Biochemist: How does a small helical binder cover exposed methionine, leucine and phenylalanine side chains when charged groups lie right beside them? That is the problem at this site on a YCII-related domain-containing protein from Bacillales.

The target sequence: MSGVTEFVYVIRPVRPGFLEEVLPEEMEAMGSHFQYLQDLLEKGQLLLAGPCLDRTFGLCVFKAGSEEEAREIMENDPAIKLGVMNGELHPYRASLFAGQK

The starting minibinder, 86 residues long: PSLKRRIATVVYLAPYMSGSAESVRFFERGLRMFREGYTLREARELLREVYRFVEEVLENRELPEELREVARRLLEDVRRELEAEQ

In silico complex, binder last:
């Protein structure tokens, strides 16, 4: 049925003033978010993550066995779960990357 | 804006200005301070260190103009915070 094993989610701040002034509880949520992504990286599930430097969005590219699992992974991200960021999930293919031969 | 909000903003934005390990360490230090508590002296010390870091980045690195403007505003805000003594 589904052959998709790679996904991307894009995050954007919920609160309009986030990029000008970060609230302490938002900082704590983003700290938990950072740890969450490091845990995914250690499990071999995270392929790439980081913010756009023009602050338009953050990106998380990862592996999952299904879209259902991918959505659970995104929704369990503390940044999204705690309402600091909105998430948008898409099936993805890392067709080209550095170090691939 | 409260001192805690200033710290949160400063340490969150530092990695945007440089992808360096130093900027990540500022973020982790700020998070540790929020979780464990901190003194006024510790908060001011962190703000001074981030100030010098951002100042060096502005002088020595190419940044998109939008991000440079954010960095300049951050430096001014931190300077005012440090000069607002008891």
């Amino acid at each position: 049925m589904s052959g998709v094993t790679e996904f991307v989610y894009v995050i954007r701040p919920v609160r309009p003033g986030f990029l000008e002034e970060v609230l302490p509880e938002e900082m704590e949520a983003m700290g938990s978010h950072f740890q969450y992504l490091q845990d995914l990286l250690e499990k071999g599930q995270l392929l790439l993550a980081g913010p756009c430097l023009d602050r338009t969005f953050g990106l998380c590219v990862f592996k999952a066995g299904s879209e259902e699992e991918a959505r659970e992974i995104m929704e369990n991200d503390p940044a999204i779960k705690l309402g600091v960021m909105n998430g948008e999930l898409h099936p993805y293919r890392a067709s080209l990357f550095a170090g691939q031969k | 804006p409260s001192l805690k909000r200033r710290i949160a903003t400063v340490v969150y934005l530092a990695p945007y200005m440089s992808g360096s390990a130093e900027s990540v360490r500022f973020f982790e230090r700020g998070l540790r301070m929020f979780r464990e508590g901190y003194t006024l002296r510790e908060a001011r010390e962190l703000l001074r260190e981030v100030y010098r870091f951002v100042e060096e980045v502005l002088e020595n690195r190419e940044l998109p103009e939008e991000l440079r403007e954010v960095a300049r505003r951050l430096l001014e805000d931190v300077r005012r915070e440090l000069e607002a003594e008891q």

Structural biologist: Every structure and binding outcome here comes from a computational prediction, and none is measured. At the start, the binder's first helix lies along the target's Glu21 to Pro24 stretch, and its second meets the target helix bearing Met27 and Phe34. Each round edits the best design so far, the incumbent.

Biochemist: What does Lys4Thr do in the binder's first helix?

Structural biologist: It is computed to be unfavorable. Lys4 rests against target Pro24, whereas the variant cannot be placed reliably. Threonine branches close to the backbone, which may suit this helix poorly.

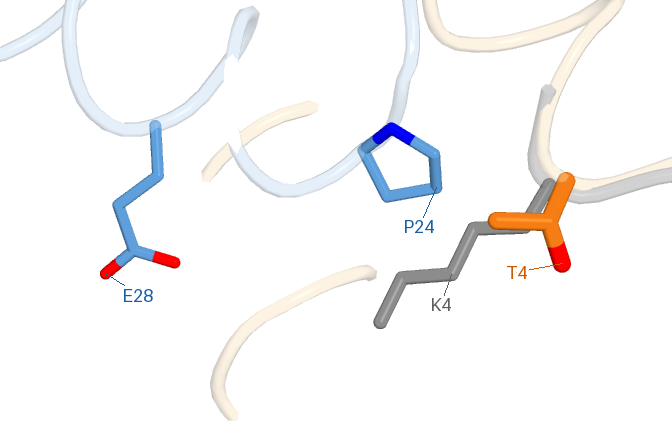
Lys4Thr near target Pro24 and Glu28, with the old side chain gray, the new one orange and target residues blue. Only one of the repeated predictions is pictured each time, with dashes for its possible hydrogen bonds; some don't hold up in repeat predictions, and the text doesn't count them.

Biochemist: And Thr9Phe, further along that helix?

Structural biologist: Computed binding goes down sharply. Thr9 touches target Glu21 and hydrogen-bonds to the backbone of target Val22. No dependable pose emerges for the variant, but phenylalanine cannot make that side-chain bond and may be too bulky.

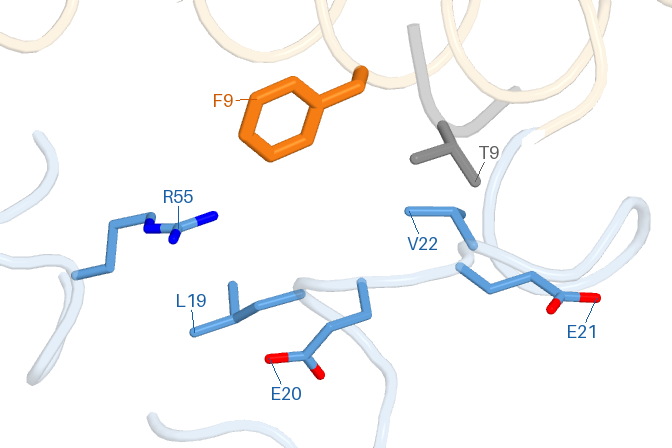
Thr9Phe with target Leu19, Glu20, Glu21, Val22 and Arg55.

Biochemist: What about Lys4Val together with Val24Lys, in the second helix?

Structural biologist: The pair is predicted to be very damaging. The original residues meet target Pro24 and Phe34, respectively, and the new arrangement is uncertain. A charge beside that aromatic ring could be costly, although neither edit can be blamed alone.

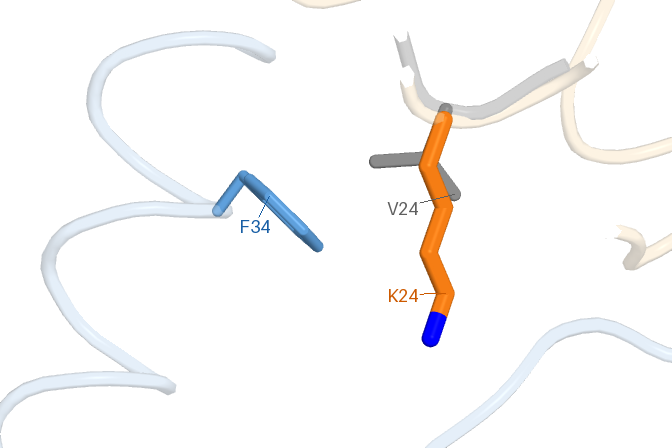
Val24Lys beside target Phe34, with the variant overlaid on the incumbent's pose.

Biochemist: Suppose Lys4Tyr comes with Phe34Leu, in the binder's second helix.

Structural biologist: Computed binding goes down. The binder's own Phe34 spans target Pro24, Met27 and Glu28, sharing the proline with binder Lys4. Leucine may cover less of that patch, but with two edits and no trustworthy pose, that is conjecture.

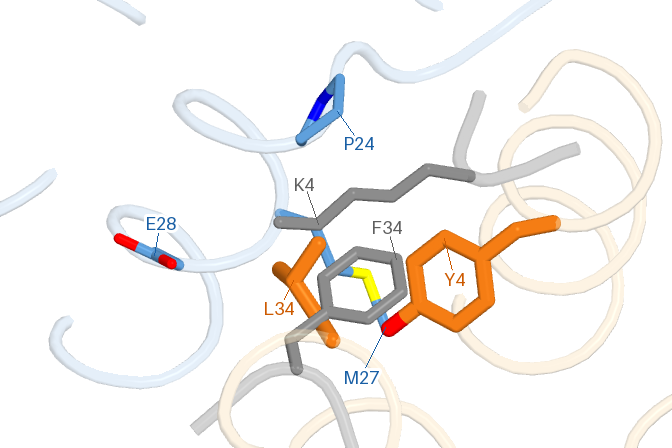
Binder edits Phe34Leu and Lys4Tyr with target Pro24, Met27 and Glu28.

Biochemist: How does Ala8Met fare in the first helix?

Structural biologist: It is computed to be strongly unfavorable. The alanine's methyl group nestles against target Val22 and Met27. The variant's placement is unresolved, and I suspect there is no room for a long side chain.

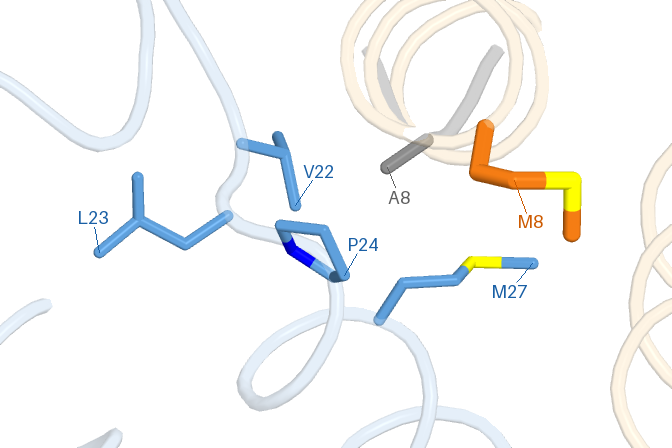
Ala8Met overlaid on the incumbent's pose, with target Val22, Leu23, Pro24 and Met27.

Biochemist: And Val70Ile, over in the fourth helix?

Structural biologist: That is predicted to be damaging. Val70 only grazes target Arg55, and the variant has no reliable pose. So faint a contact does not explain the loss.

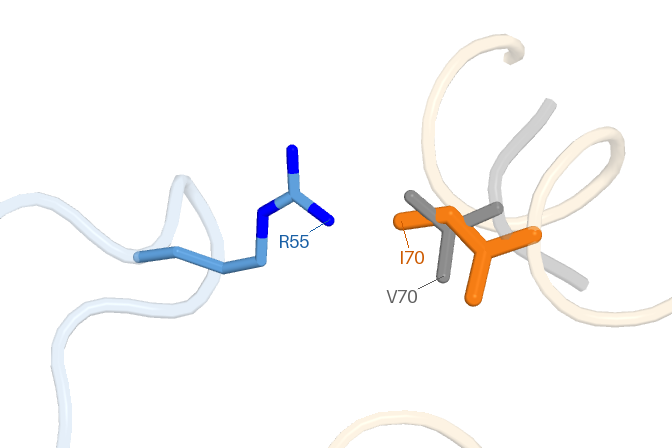
Val70Ile with target Arg55.

Biochemist: What happens with Leu67Tyr in the same helix?

Structural biologist: Computed binding falls, so the starting design remains the incumbent. Leu67 brushes target Leu53. A larger ring with a polar tip may fit poorly there, though where the tyrosine would sit is uncertain.

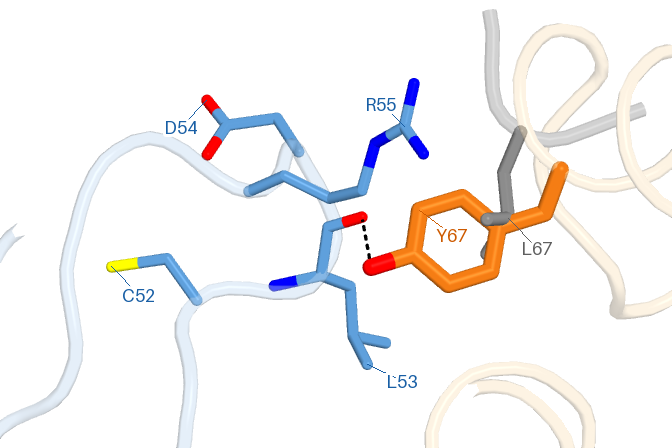
Leu67Tyr with target Cys52, Leu53, Asp54 and Arg55.

Biochemist: What about Pro15Glu in the first helix?

Structural biologist: It is predicted to be highly advantageous, and the variant becomes the incumbent. Pro15 has no steady partner, while Glu15 lies against target Phe34. Binder Tyr12, Leu13 and Tyr16 all gain contact with target Leu19, although binder Leu31 loses target Gly31 and binder Phe34 loses target Glu28. Proline lacks the backbone hydrogen that helical bonding needs, so removing it plausibly lets this helix settle against the target.

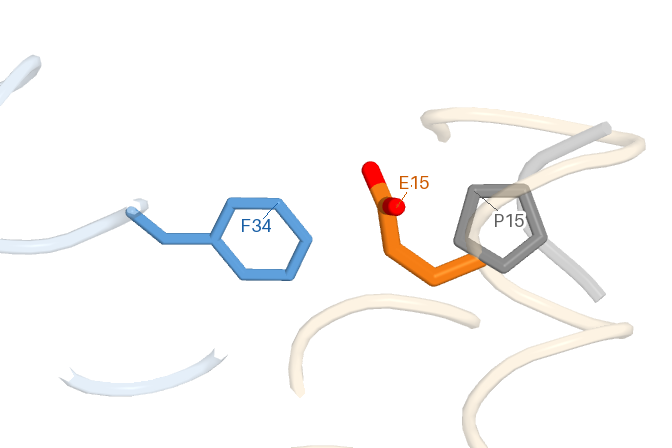
Pro15Glu with target Phe34.

Biochemist: With Glu15 carried forward, what do Ala8Asp and Met17Phe do in that helix?

Structural biologist: Computed binding drops steeply, and no convincing pose remains. In the incumbent, Ala8 sits against target Val22 and Met27, while binder Met17 skims target Leu53. Burying a carboxylate between nonpolar groups is a likely penalty, but the phenylalanine may contribute.

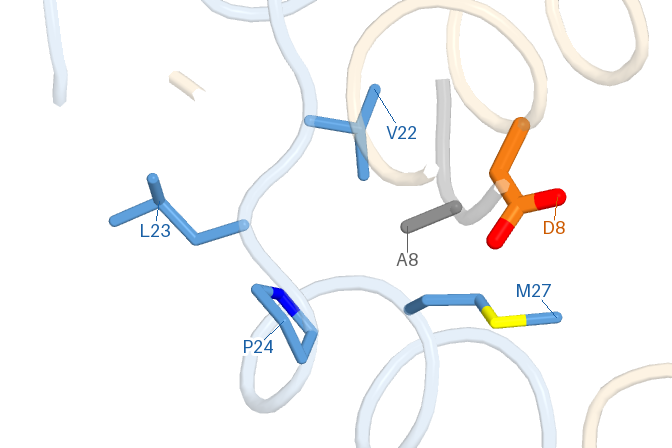
Ala8Asp overlaid on the incumbent's pose, with target Val22, Leu23, Pro24 and Met27.

Biochemist: And if the edit is Glu15Ile?

Structural biologist: It is predicted to be tolerated, with no real gain, so Glu15 stays. Isoleucine also meets target Phe34. Target Arg55 gains a contact with binder Glu66 but loses its backbone hydrogen bond with binder Tyr16. The charge at position 15 therefore seems dispensable.

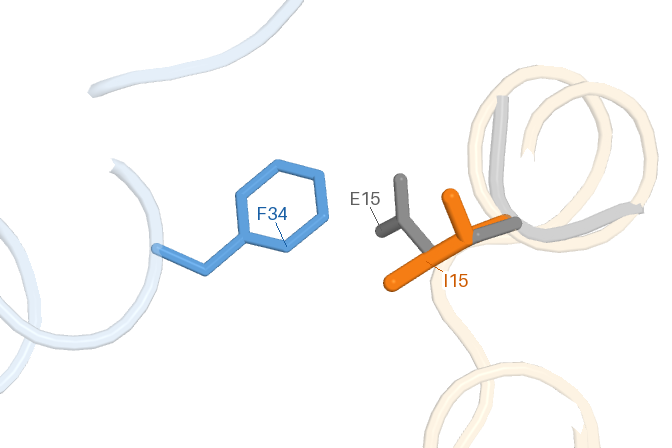
Glu15Ile with target Phe34.

Biochemist: How about Tyr12Met in the first helix with Phe27Trp in the second?

Structural biologist: Together they are computed to be very unfavorable. Tyr12 contacts target Phe18, Leu19, Val22 and Met30; methionine loses the first two and picks up target Met27. Binder Phe27 covers target Met27, Met30, Gly31 and Phe34, of which tryptophan keeps only Met27 and Gly31. Binder Leu13 and Val70 also lose contacts, and Tyr16 its bond to target Arg55. The original rings appear better shaped for this nonpolar surface, though their separate contributions are unknown.

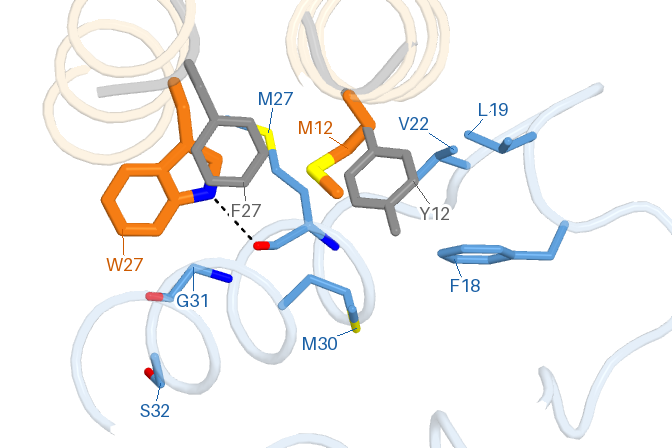
Tyr12Met and Phe27Trp with target residues including Phe18, Leu19, Val22, Met27, Met30 and Gly31.

Biochemist: What comes of Pro64Phe, in a binder loop, plus Val70Lys?

Structural biologist: Computed binding goes down. Phenylalanine keeps the proline's contacts with target Leu53 and Asp54. Where Val70 touches target Glu20, lysine forms a salt bridge with it and reaches target Leu19. These contacts do not explain the decline, and they show that a new salt bridge guarantees nothing.

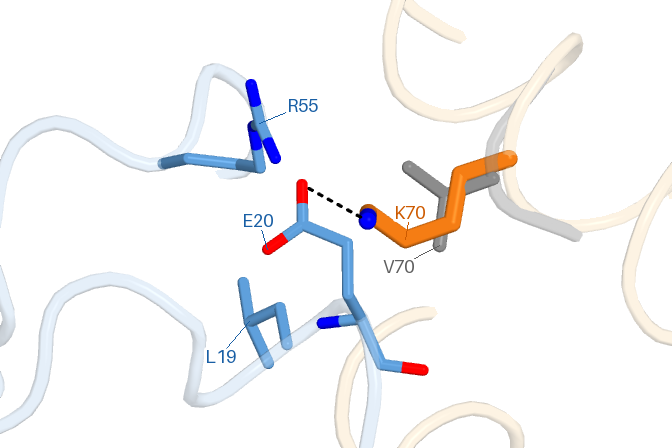
Val70Lys with target Leu19, Glu20 and Arg55.

Biochemist: And Leu31Lys in the second helix with Arg73Ile in the fourth?

Structural biologist: That combination is predicted to be severely damaging. Leu31 presses against target Met27 and Glu28, whereas lysine hardly reaches those residues or target Ser32. Binder position 73 has no steady contact either way. The binder shifts, and its Thr9, Leu13 and Pro64 lose target Glu21, Leu19 and Asp54, respectively. Weaker nonpolar packing at position 31 is a plausible cause, though it is not isolated.

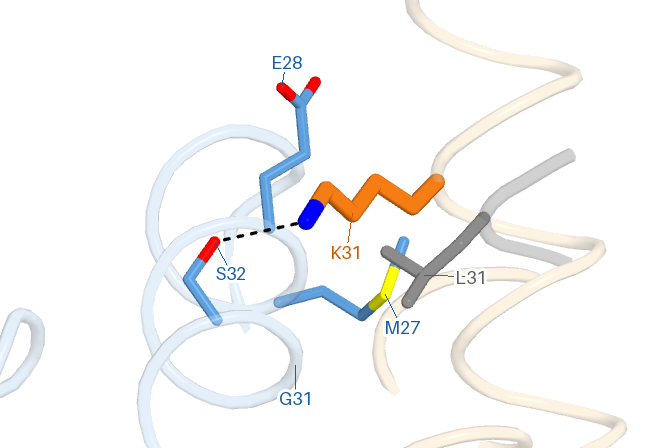
Leu31Lys with target Met27, Glu28, Gly31 and Ser32.

Biochemist: What about Arg5Thr in the first helix with Leu74Val in the fourth?

Structural biologist: Computed binding goes up, and both edits join the incumbent. Arg5 lies against target Glu21, Leu23 and Pro24, forming a salt bridge with the glutamate; threonine keeps only the packing against Glu21. Binder Val74 lightly touches target Leu19 and Glu20, where leucine has no steady contact. The gain has no clear explanation in these contacts and belongs to the pair, but the salt bridge is evidently not essential.

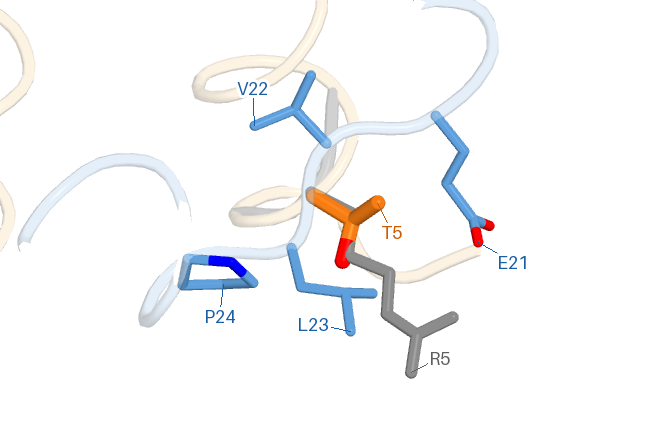
Arg5Thr with target Glu21, Val22, Leu23 and Pro24.

Biochemist: On that background, what does Lys4Ala do?

Structural biologist: It is computed to be neutral, so Lys4 is retained. Alanine still meets target Pro24, suggesting that lysine's charge and length matter little. Both residues form helices readily, which could distinguish them from threonine, although that earlier edit is on a different incumbent.

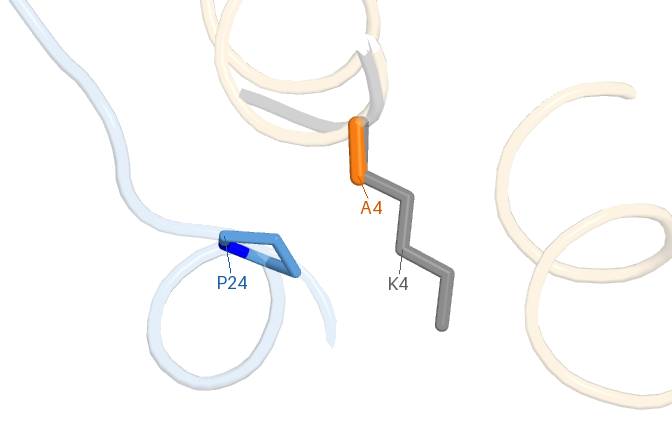
Lys4Ala with target Pro24.

Biochemist: And Pro64Leu alone, in the loop?

Structural biologist: Computed binding falls a long way. Pro64 leans on target Leu53 and Asp54, but leucine finds no lasting partner. Binder Leu67 also loses target Leu53, Leu13 loses target Leu19, and Tyr16 loses its bond to target Arg55. Proline may hold the loop in a useful shape, though phenylalanine's retention of the local contacts shows that they do not strictly require it.

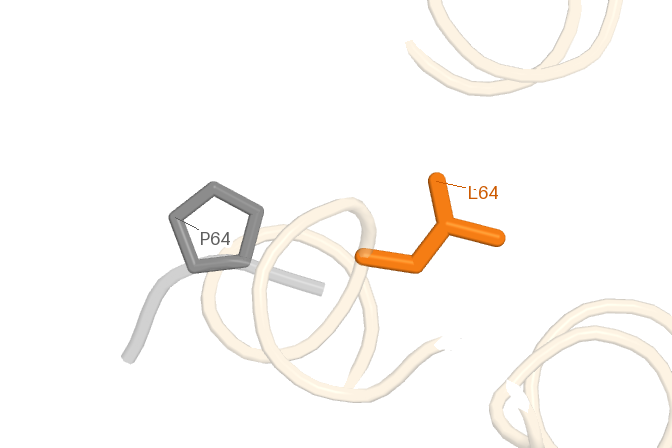
Pro64Leu with the old binder overlaid on the new pose and no target residue near enough to draw.

Biochemist: What follows from Thr5Met with Arg73Tyr?

Structural biologist: They are predicted to be highly damaging. In the incumbent, Thr5 contacts target Glu21 and Arg73 just reaches target Glu20. The variant cannot be positioned with confidence. Less polar side chains may suit this acidic edge poorly, but the two effects cannot be separated.

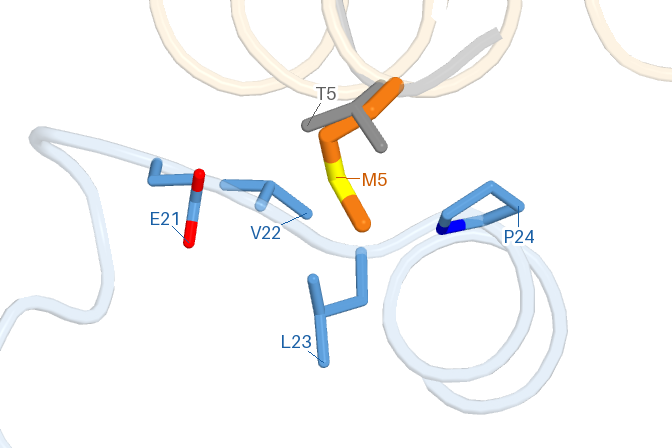
Thr5Met overlaid on the incumbent's pose, with target Glu21, Val22, Leu23 and Pro24.

Biochemist: How does a round with Glu15Pro and Val74Trp turn out?

Structural biologist: It is computed to be strongly unfavorable. Proline gives up target Phe34, and tryptophan loses valine's light touch on target Leu19 and Glu20. Binder Leu13 leaves target Leu19, and Tyr16 loses its bonds to the backbone of target Cys52 and Arg55. Binder Leu31 regains target Gly31 and Arg35 hydrogen-bonds to target Ser32, without compensating. This partly reverses the Pro15Glu changes, which points toward proline, though tryptophan may share the blame.

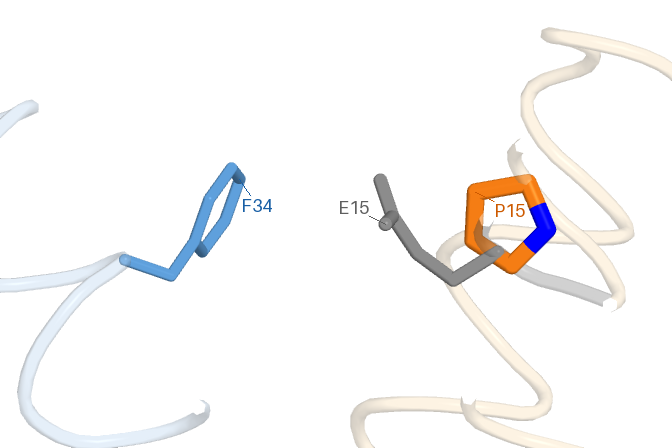
Glu15Pro with target Phe34.

Biochemist: And Glu15Phe with Tyr38Phe, in a binder loop?

Structural biologist: The pair is predicted to be tolerated, leaving the incumbent unchanged. Phe15 meets target Phe34 as glutamate does, and binder position 38 has no steady contact before or after. Binder Phe27 trades target Phe34 for Met30, and Tyr16 loses its bond to target Arg55. An aromatic ring at position 15 brings no evident advantage.

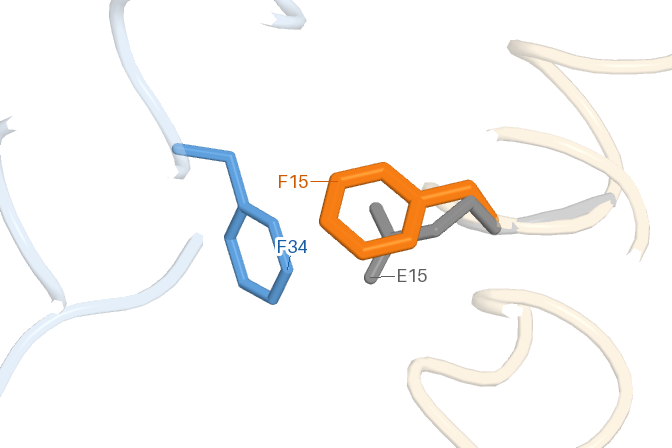
Glu15Phe with target Phe34.

Biochemist: Which design comes out best overall?

Structural biologist: The one carrying Arg5Thr, Pro15Glu and Leu74Val. Its computed binding is far better than the starting design's, and its interface is predicted with confidence.

Its sequence: PSLKTRIATVVYLAEYMSGSAESVRFFERGLRMFREGYTLREARELLREVYRFVEEVLENRELPEELREVARRVLEDVRRELEAEQ

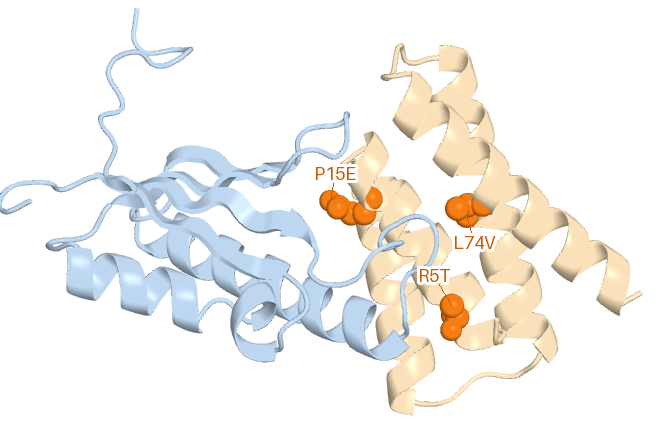
The whole final complex, with the target pale blue, the binder pale orange and the side chains changed from the start as orange spheres.

Biochemist: So what does this target want from a binder?

Structural biologist: The predictions favor a closely fitted, mostly nonpolar face. On the binder's first helix, that means a small Ala8 against target Val22 and Met27, a hydrogen-bonding Thr9, and Tyr12, Leu13 and Tyr16 gathered around target Leu19. Position 15 reaches target Phe34 as glutamate, isoleucine or phenylalanine, so avoiding proline seems to matter most there. Position 4 accepts lysine or alanine, and position 5 needs no salt bridge.

On the second helix, they favor keeping Phe27, Leu31 and Phe34 around target Met27, though that evidence comes from paired edits. They also favor binder Pro64 and Leu67 beside target Leu53, and valine at position 70. They argue against extra bulk at positions 8 and 9 and, more tentatively, against charges at positions 8, 24 and 31, where the starting binder meets nonpolar target side chains.